The target was VapC, a bacterial ribonuclease belonging to a family of toxins from toxin-antitoxin systems.

Target sequence: MSPVLLDTGPLVALVVGTDARHGWAIDQLKSMAPPLITCEAVIAEACFLLKREKLDPTEVIRLARAGLFEVRFDFGREAAVLQELMTRYRDQPMSFADACLVRLAELHPQSSVWTLDRDFKIYRRNRRSSIPLISPFD

Starting minibinder, 82 residues: MKKALKEMKKELKELEKKFKEIEKKYEKDDEDDDLKEAIRDLIEDARAALEEGASEAWIYALLIMVEIAIKKLEKKIKKKKK

A model of the two together, with the target as the first chain:
């Protein structure tokens, strides 16, 4: 099974049962092998968005503890690469979480990024290579 | 493994019971049909996952999602009473 890198969009879609992409996210997850791989930046974004939905943000933590996903990202080791990535894409809407996921895609060359964000079509791993995506858009 | 499976089955039964109580109490309320249907689908997915022996991670995630959706439904119903 290829590693799946979890972005904020699908994580929120799973938790918010009335999200337009909820059914799609559940169907995609059925074909995946937990744990998914992510970073604290994604967790922070998901917690923020759940709070705005008036849901309990600790539910994200419960999902991690259940084994749905885990963090495999070391900011201290990757800071130089992250600075370079965010500088390279400063004219794009690349968030810190996006930069971390691009770096995770470099660290896990057989992985795909699970995302709802079309901007991942713009980002490149290893400067040149398109990033394999799991997304509802073609 | 067997201990976790027993606990997950118990939790699903408790969540199903809670949802059925909500449905009975508010059965004439056609609002929130999307959320009620999402809860039914998640419960069915959790039951199927338990019967098929899916991973603990997947089953627990489904149970958490059921609980979240039920809590949201309860909040929406309380708001209507205000």
């Amino acid at each position: 099974m290829s590693p799946v890198l979890l972005d904020t969009g699908p994580l929120v879609a799973l938790v918010v049962g009335t999200d337009a992409r909820h059914g799609w996210a559940i169907d995609q997850l059925k074909s995946m092998a937990p744990p998914l791989i992510t970073c604290e930046a994604v967790i922070a974004e998901a917690c923020f968005l759940l709070k705005r939905e008036k849901l309990d943000p600790t539910e994200v933590i419960r999902l991690a503890r259940a084994g749905l996903f885990e963090v495999r990202f070391d900011f201290g080791r990757e800071a130089a690469v992250l600075q370079e990535l965010m500088t390279r894409y400063r004219d794009q809407p690349m968030s810190f979480a996006d930069a971390c996921l691009v770096r995770l895609a470099e660290l896990h060359p057989q992985s795909s990024v699970w995302t709802l964000d079309r901007d991942f079509k713009i980002y490149r791993r290893n400067r040149r290579s398109s990033i394999p995506l799991i997304s509802p858009f073609d | 493994m067997k201990k976790a499976l027993k606990e997950m089955k118990k939790e699903l039964k408790e969540l199903e019971k809670k949802f059925k109580e909500i449905e009975k109490k508010y059965e004439k309320d056609d609002e929130d049909d999307d959320l009620k249907e999402a809860i039914r689908d998640l419960i069915e997915d959790a039951r199927a996952a338990l019967e098929e022996g899916a991973s603990e991670a997947w089953i627990y995630a489904l149970l958490i999602m059921v609980e979240i959706a039920i809590k949201k439904l309860e909040k929406k119903i309380k708001k209507k009473k205000k």

The site on VapC had a hydrophobic middle, including Leu14, Val15, Ile26, Leu29, Leu63 and Leu68, bordered by loops and by charged residues such as Lys30, Glu59 and Arg62. The binder met it with helices 2 and 3. All structures and binding effects described here came from computation, not measurement. Each mutant was made from the best design so far, the incumbent, and compared with it.

## Mutant 1: position 60

The first change put phenylalanine in place of Tyr60, a helix 3 residue that only grazed the target's Ala66. With it, the binder was predicted to bind less avidly, and the starting design stayed. The mutant could not be placed reliably on the target, and so faint a contact did not explain why losing a hydroxyl mattered.

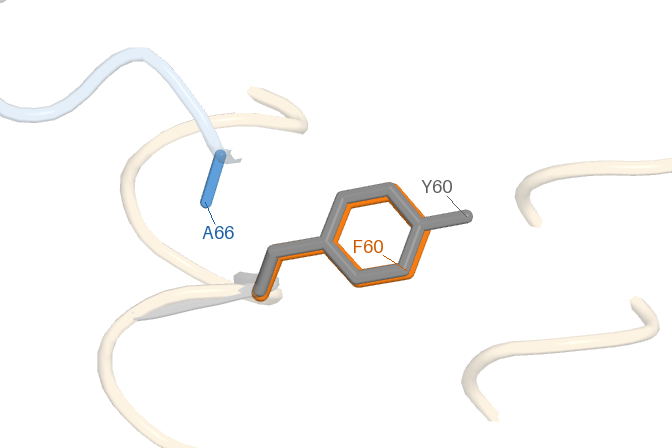
Phenylalanine (orange, new) in place of Tyr60 (gray, old), with the target's Ala66 (blue). Each close-up shows one of several predicted models, with close polar atoms joined by dashes; a bond that most other predictions lack is treated as absent in the text.

## Mutant 2: position 67

Next came leucine in place of Glu67, which formed a salt bridge from helix 3 to the target's Arg62. This variant was expected to leave the binder less able to bind, and was dropped. The binder took a different pose, with Leu67 against the target's Leu29 and Lys30, suggesting that the charge pair had helped set its orientation.

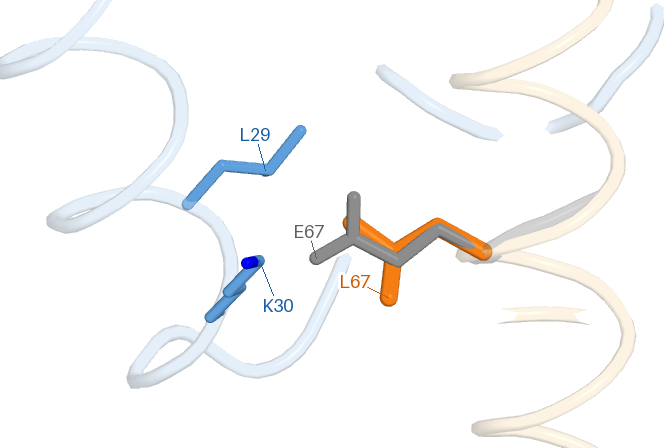
Leucine in place of Glu67, with target Leu29 and Lys30 and the old binder laid onto the new pose.

## Mutant 3: position 64

This mutant had glutamine in place of Ile64, which lay on helix 3 against the target's Arg62 and Leu63. With the change applied, computed binding was greatly reduced. No dependable pose emerged, probably because a polar amide was a poor partner for leucine and the hydrocarbon stem of arginine.

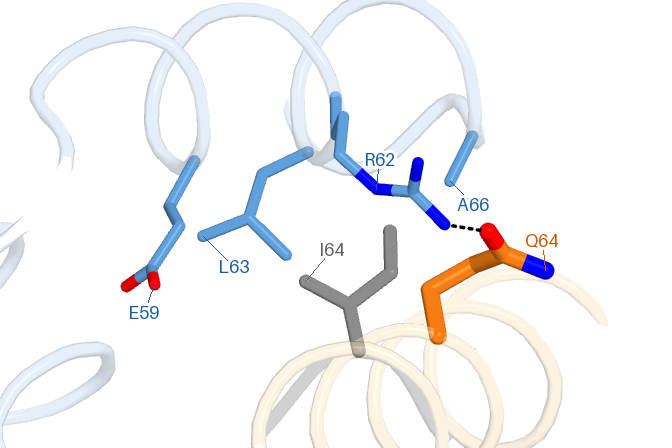
Glutamine in place of Ile64, with target Glu59, Arg62, Leu63 and Ala66.

## Mutant 4: position 57

Proline went in place of Ala57, which met the target's Pro34 and Gly67 near the start of helix 3. The change appeared beneficial to predicted binding, and this mutant became the incumbent. Proline kept the same partners, so new contacts did not explain the gain. Its ring is well tolerated in a helix's first turn, and may have stiffened the backbone or fitted the target's loops more closely.

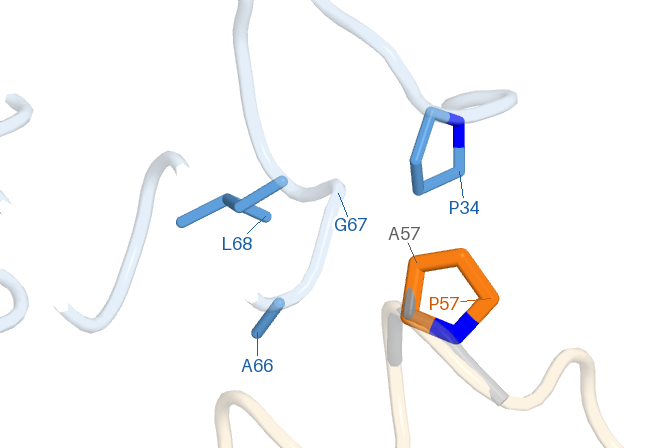
Proline in place of Ala57, with target Pro34, Ala66, Gly67 and Leu68.

## Mutant 5: positions 42 and 57

Valine in place of Leu42 came with leucine in place of Pro57. Leu42, on helix 2, had rested on the target's His22 and Ile26, and Pro57 on its Pro34 and Gly67. With both changes, the binder was predicted to bind far less avidly. Its position on the target became uncertain. Valine may have been too short, or leucine too bulky, but neither was tested alone.

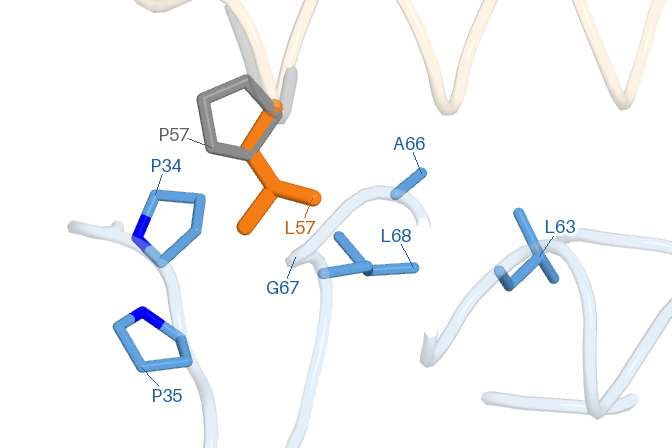
Leucine in place of Pro57, laid onto the earlier pose, with target residues including Pro34 and Gly67.

## Mutant 6: positions 41 and 45

Helix 2 received tyrosine in place of Asp41 and serine in place of Asp45. Asp41 had no lasting partner, whereas Asp45 formed a salt bridge with the target's Lys30. The variant was expected to leave the binder better able to bind, and both changes were carried forward.

Tyr41 lay against the target's Ile26 and hydrogen-bonded to its Asp27, while Ser45 brushed Ile26. The binder's Leu62 took over from Met65 against that isoleucine, and its Lys72 gained a hydrogen bond to the backbone of target Glu53. Added packing and less negative charge near Asp27 plausibly outweighed the lost salt bridge, although the credit could not be divided between the changes.

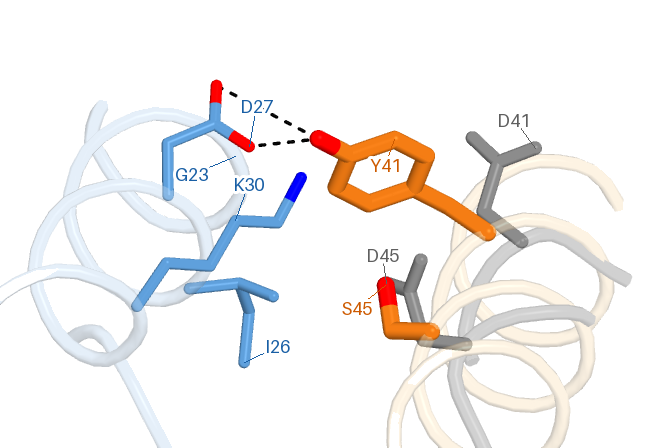
Tyrosine in place of Asp41 and serine in place of Asp45, with target Gly23, Ile26, Asp27 and Lys30.

## Mutant 7: positions 41 and 65

Arginine in place of Tyr41 was paired with valine in place of Met65. The tyrosine had engaged the target's Ile26 and Asp27, and the methionine, on helix 3, its Leu14. With these applied, modelled binding was greatly reduced.

Arg41 found no stable partner, and Val65 scarcely reached the target's Leu14 and His22. The binder's Ala38, Leu62 and Lys72 also lost their respective contacts with target Gly17, Ile26 and the Glu53 backbone. Both helices seemed to have loosened, and either change could have been responsible.

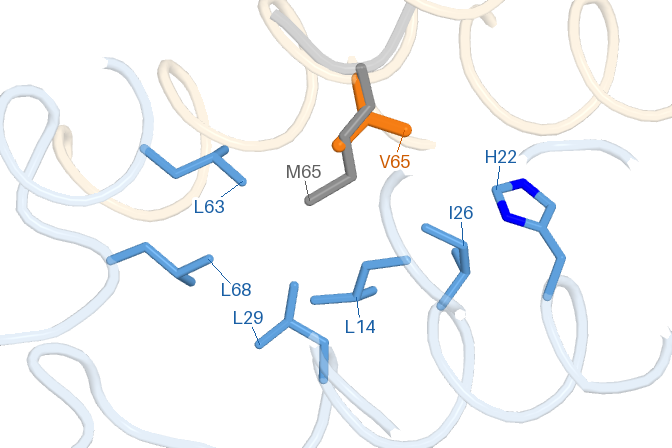
Valine in place of Met65, with target residues including Leu14, His22 and Ile26.

## Mutant 8: position 65

Here phenylalanine stood in place of Met65, the partner of the target's Leu14. The change appeared detrimental to computed binding and was not kept. Yet the ring reached the target's Leu14, Val15, Ile26 and Leu63. Wider contact did not mean a better fit, perhaps because a rigid ring could not adapt to this surface as methionine did.

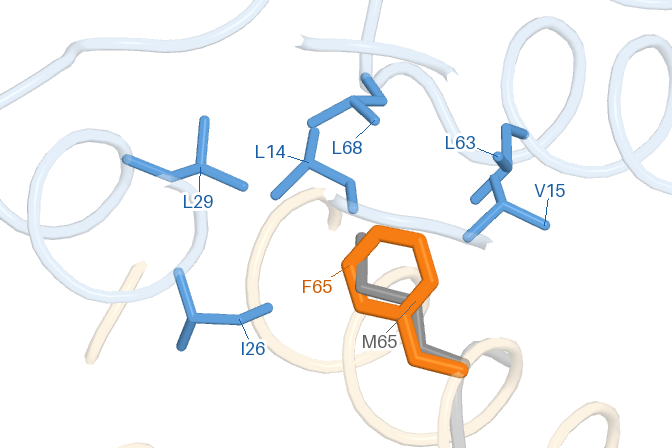
Phenylalanine in place of Met65, with target residues including Leu14, Val15, Ile26 and Leu63.

## Mutant 9: positions 57 and 68

Helix 3 took arginine in place of Pro57 and valine in place of Ile68. The proline had met the target's Pro34 and Gly67, and the isoleucine its Val15, Leu55 and Glu59. With this pair, the binder was predicted to bind far less avidly. No convincing pose was found. A long charged side chain in a snug spot, a shortened hydrophobic contact, or both could have been the cause.

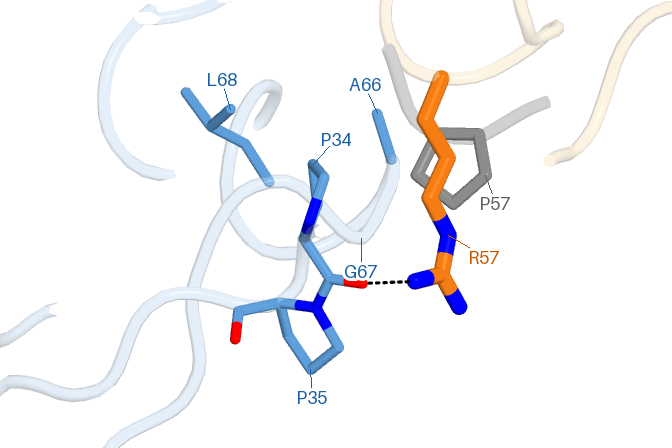
Arginine in place of Pro57, with target residues including Pro34, Gly67 and Leu68.

## Mutant 10: positions 35 and 62

This mutant carried phenylalanine in place of Leu35 on helix 2 and methionine in place of Leu62 on helix 3. The leucines had touched the target's Thr18 and Ile26, respectively. The variant was expected to leave the binder much less able to bind.

Phe35 covered the target's Gly17 and Thr18, but Met62 hardly reached Ile26. The binder's Tyr41 and Ser45 gained hydrogen bonds to target Lys30, and its Met65 regained Ile26. Meanwhile its Ala38, Pro57 and Trp58 came away from target Gly17, Pro34 and Leu29. Together the changes apparently shifted the interface, costing more than the new contacts repaid.

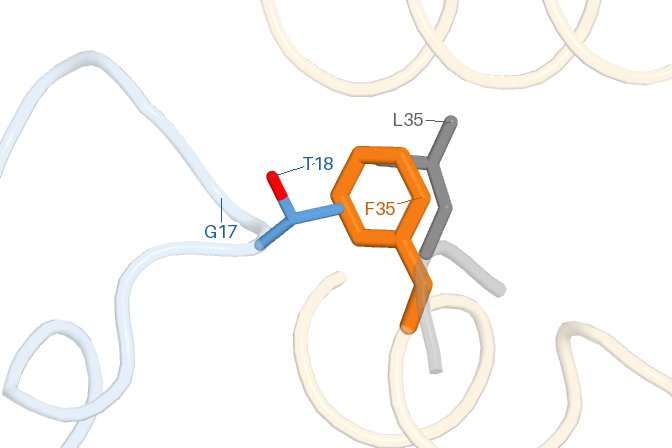
Phenylalanine in place of Leu35, with target Gly17 and Thr18.

## Mutant 11: position 67

Aspartate in place of Glu67 shortened the side chain paired with the target's Arg62. With it applied, predicted binding was roughly maintained, and the incumbent stayed. Asp67 preserved the salt bridge, which probably explained why it was tolerated where leucine was not, although it sat near the like charge of target Glu59.

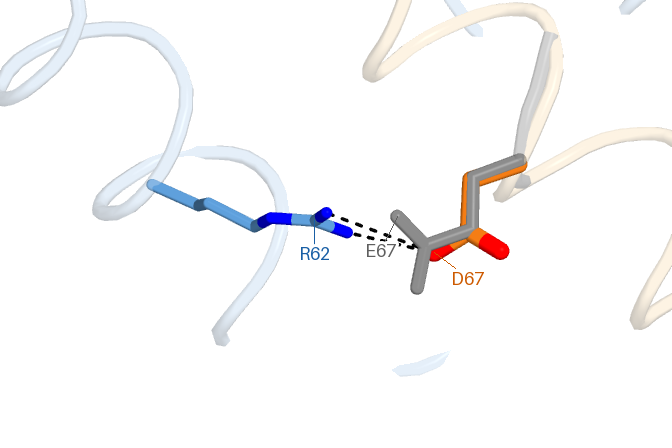
Aspartate in place of Glu67, with target Arg62.

## Mutant 12: position 62

Serine was put in place of Leu62, which leaned on the target's Ile26. This appeared detrimental to modelled binding. Ser62 made no consistent contact, and the binder's Pro57 lost target Pro34. The binder's Met65 returned to Ile26, but seemingly could not make up for the missing leucine.

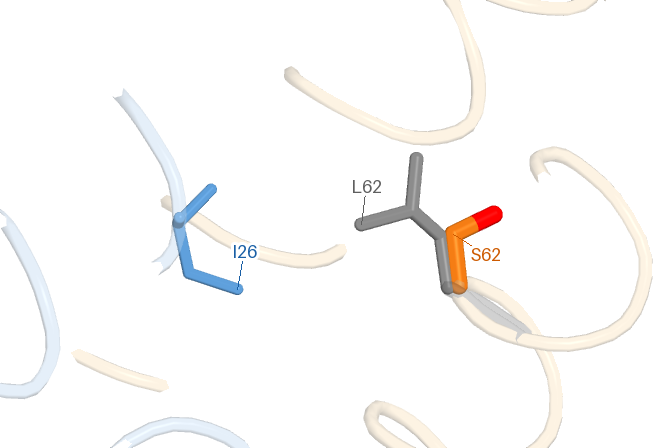
Serine in place of Leu62, with target Ile26.

## Mutant 13: position 65

The next change was tryptophan in place of Met65, which rested on the target's Leu14. With it, the binder was predicted to bind far less avidly. The mutant had no trustworthy pose. Taken with the phenylalanine result, this suggested a space that suited aromatic rings poorly, and the larger ring least.

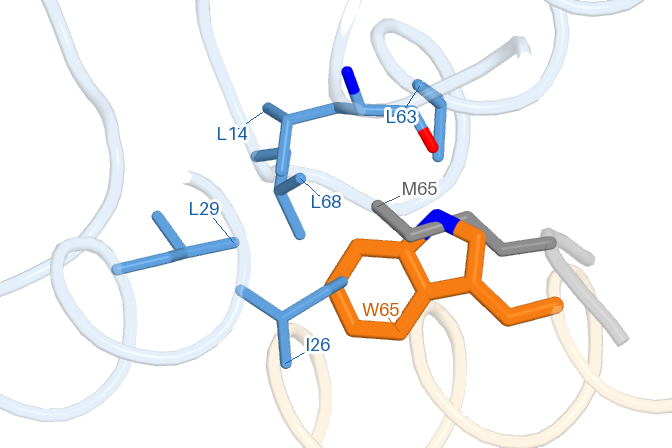
Tryptophan in place of Met65, with target Leu14, Ile26, Leu29, Leu63 and Leu68.

## Mutant 14: positions 35 and 61

Threonine in place of Leu35 accompanied arginine in place of Ala61. Leu35 had contacted the target's Thr18, and Ala61, on helix 3, its Leu68. The variant was expected to leave the binder much less able to bind. It could not be positioned with confidence. Arginine plausibly forced bulk and charge into a tight hydrophobic spot, though the threonine may also have contributed.

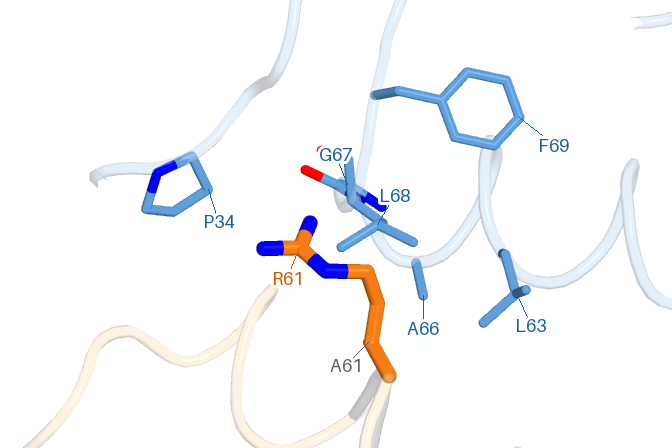
Arginine in place of Ala61, laid onto the earlier pose, with target residues including Leu63 and Leu68.

## Mutant 15: position 69

Asparagine went in place of Ala69, a helix 3 residue without a regular target contact. With the change applied, computed binding was enhanced, and this mutant became the incumbent.

Asn69 hydrogen-bonded to the backbone of the target's Val15 and Gly17, while the binder's Lys72 lost its bond to the backbone of target Glu53. An amide can both donate and accept hydrogen bonds, and this one probably reached main-chain groups that alanine had left unused.

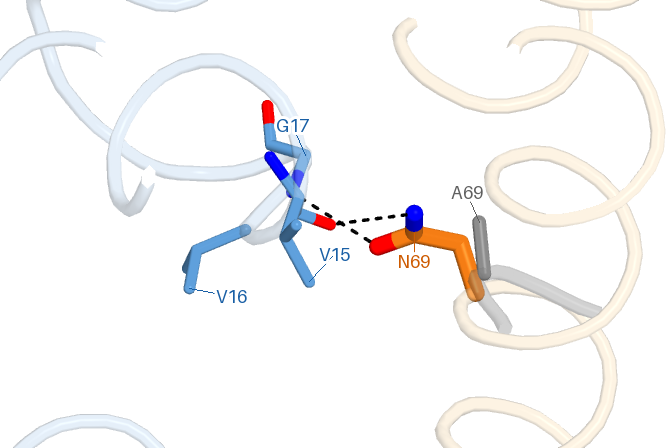
Asparagine in place of Ala69, with target Val15, Val16 and Gly17.

## Mutant 16: position 67

Aspartate in place of Glu67, the salt-bridge partner of the target's Arg62, was now tried with Asn69 present. It appeared largely inconsequential for predicted binding, and glutamate was retained. Asp67 again paired with Arg62 while lying near target Glu59, suggesting that charge mattered more than length.

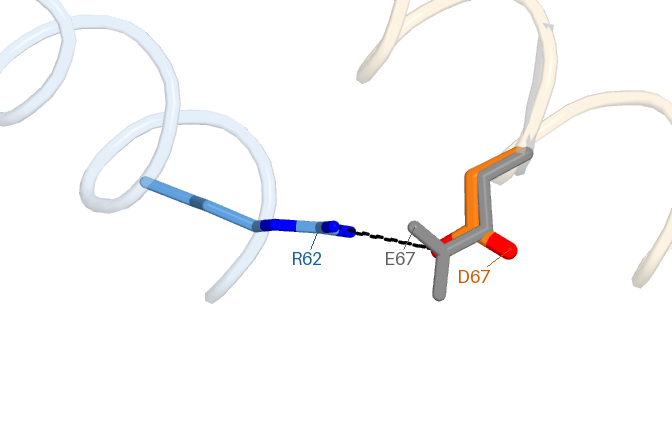
Aspartate in place of Glu67, beside target Arg62.

## Mutant 17: positions 45 and 72

Threonine in place of Ser45 came with glutamine in place of Lys72. Ser45 had skimmed the target's Ile26, while Lys72, on helix 3, had by now a salt bridge to its Glu53 and lay along its Leu55. With both changes, the binder was predicted to bind about as before, and the incumbent stayed.

Thr45 settled against Ile26, and Gln72 kept Leu55 without the salt bridge. The binder's Tyr41 and Trp58 gained contact with target Lys30, but Trp58 lost target Met32, Ala33 and a hydrogen bond to the Leu29 backbone. Gains and losses may have cancelled.

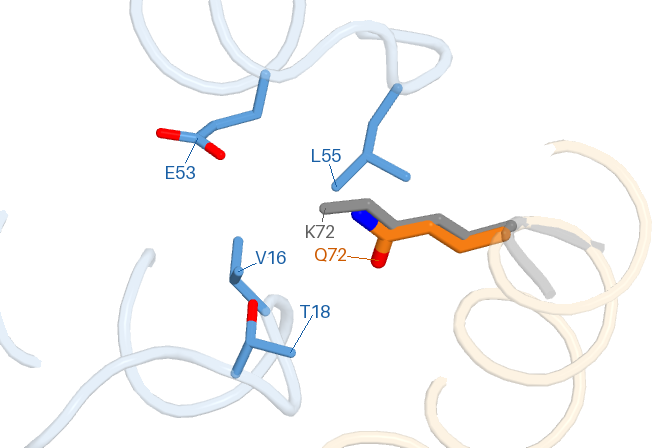
Glutamine in place of Lys72, with target Val16, Thr18, Glu53 and Leu55.

## Mutant 18: positions 42 and 61

This mutant combined tyrosine in place of Leu42 with valine in place of Ala61. The leucine had fitted against the target's His22 and Ile26, and the alanine against its Leu68. The variant was expected to leave the binder far less able to bind. No reliable pose remained. Either enlarged side chain might have held the helices off the surface.

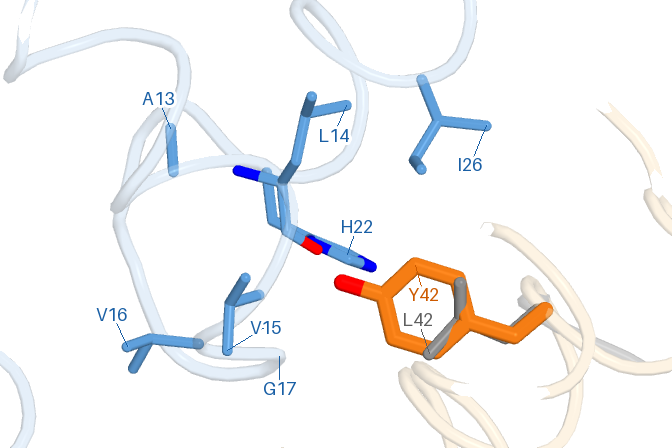
Tyrosine in place of Leu42, laid onto the earlier pose, with target residues including Leu14, His22 and Ile26.

## The resulting design

The best design was mutant 15, which combined Pro57, Tyr41, Ser45 and Asn69. It was predicted to bind far better than the start, and its interface was modelled with confidence.

Final sequence: MKKALKEMKKELKELEKKFKEIEKKYEKDDEDDDLKEAIRYLIESARAALEEGASEPWIYALLIMVEINIKKLEKKIKKKKK

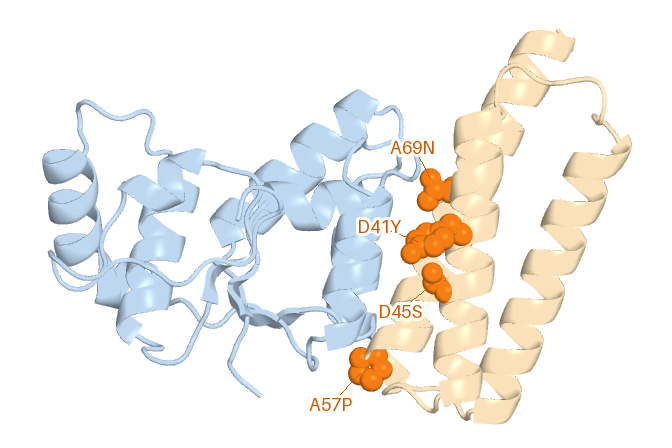
The final complex, with the target pale blue, the binder pale orange and side chains that differ from the start as orange spheres.

The predictions favored a closely fitted hydrophobic face on binder helix 3: small Ala61 against target Leu68, Leu62 against Ile26, Ile64 against Arg62 and Leu63, flexible Met65 against Leu14, and Ile68 against Val15 and Leu55. Near the helix's start, proline was preferred at position 57, beside Trp58, which was never varied but lay across the target from Leu29 to Leu36. On helix 2, Leu42 and the pairing of Tyr41 with Ser45 covered the region around target Ile26.

Around that core, the predictions favored polar groups with definite partners: asparagine at binder position 69 for the target backbone at Val15 and Gly17, and either acid at 67 for target Arg62. They disfavored aromatic rings at binder position 65, polar replacements at 62 and 64, leucine at 67 and removal of the Tyr60 hydroxyl. Larger residues at 57 and 61, valine at 65 or 68, and replacements for Leu35, Tyr41 or Leu42 also looked best avoided, although that evidence came only from paired changes.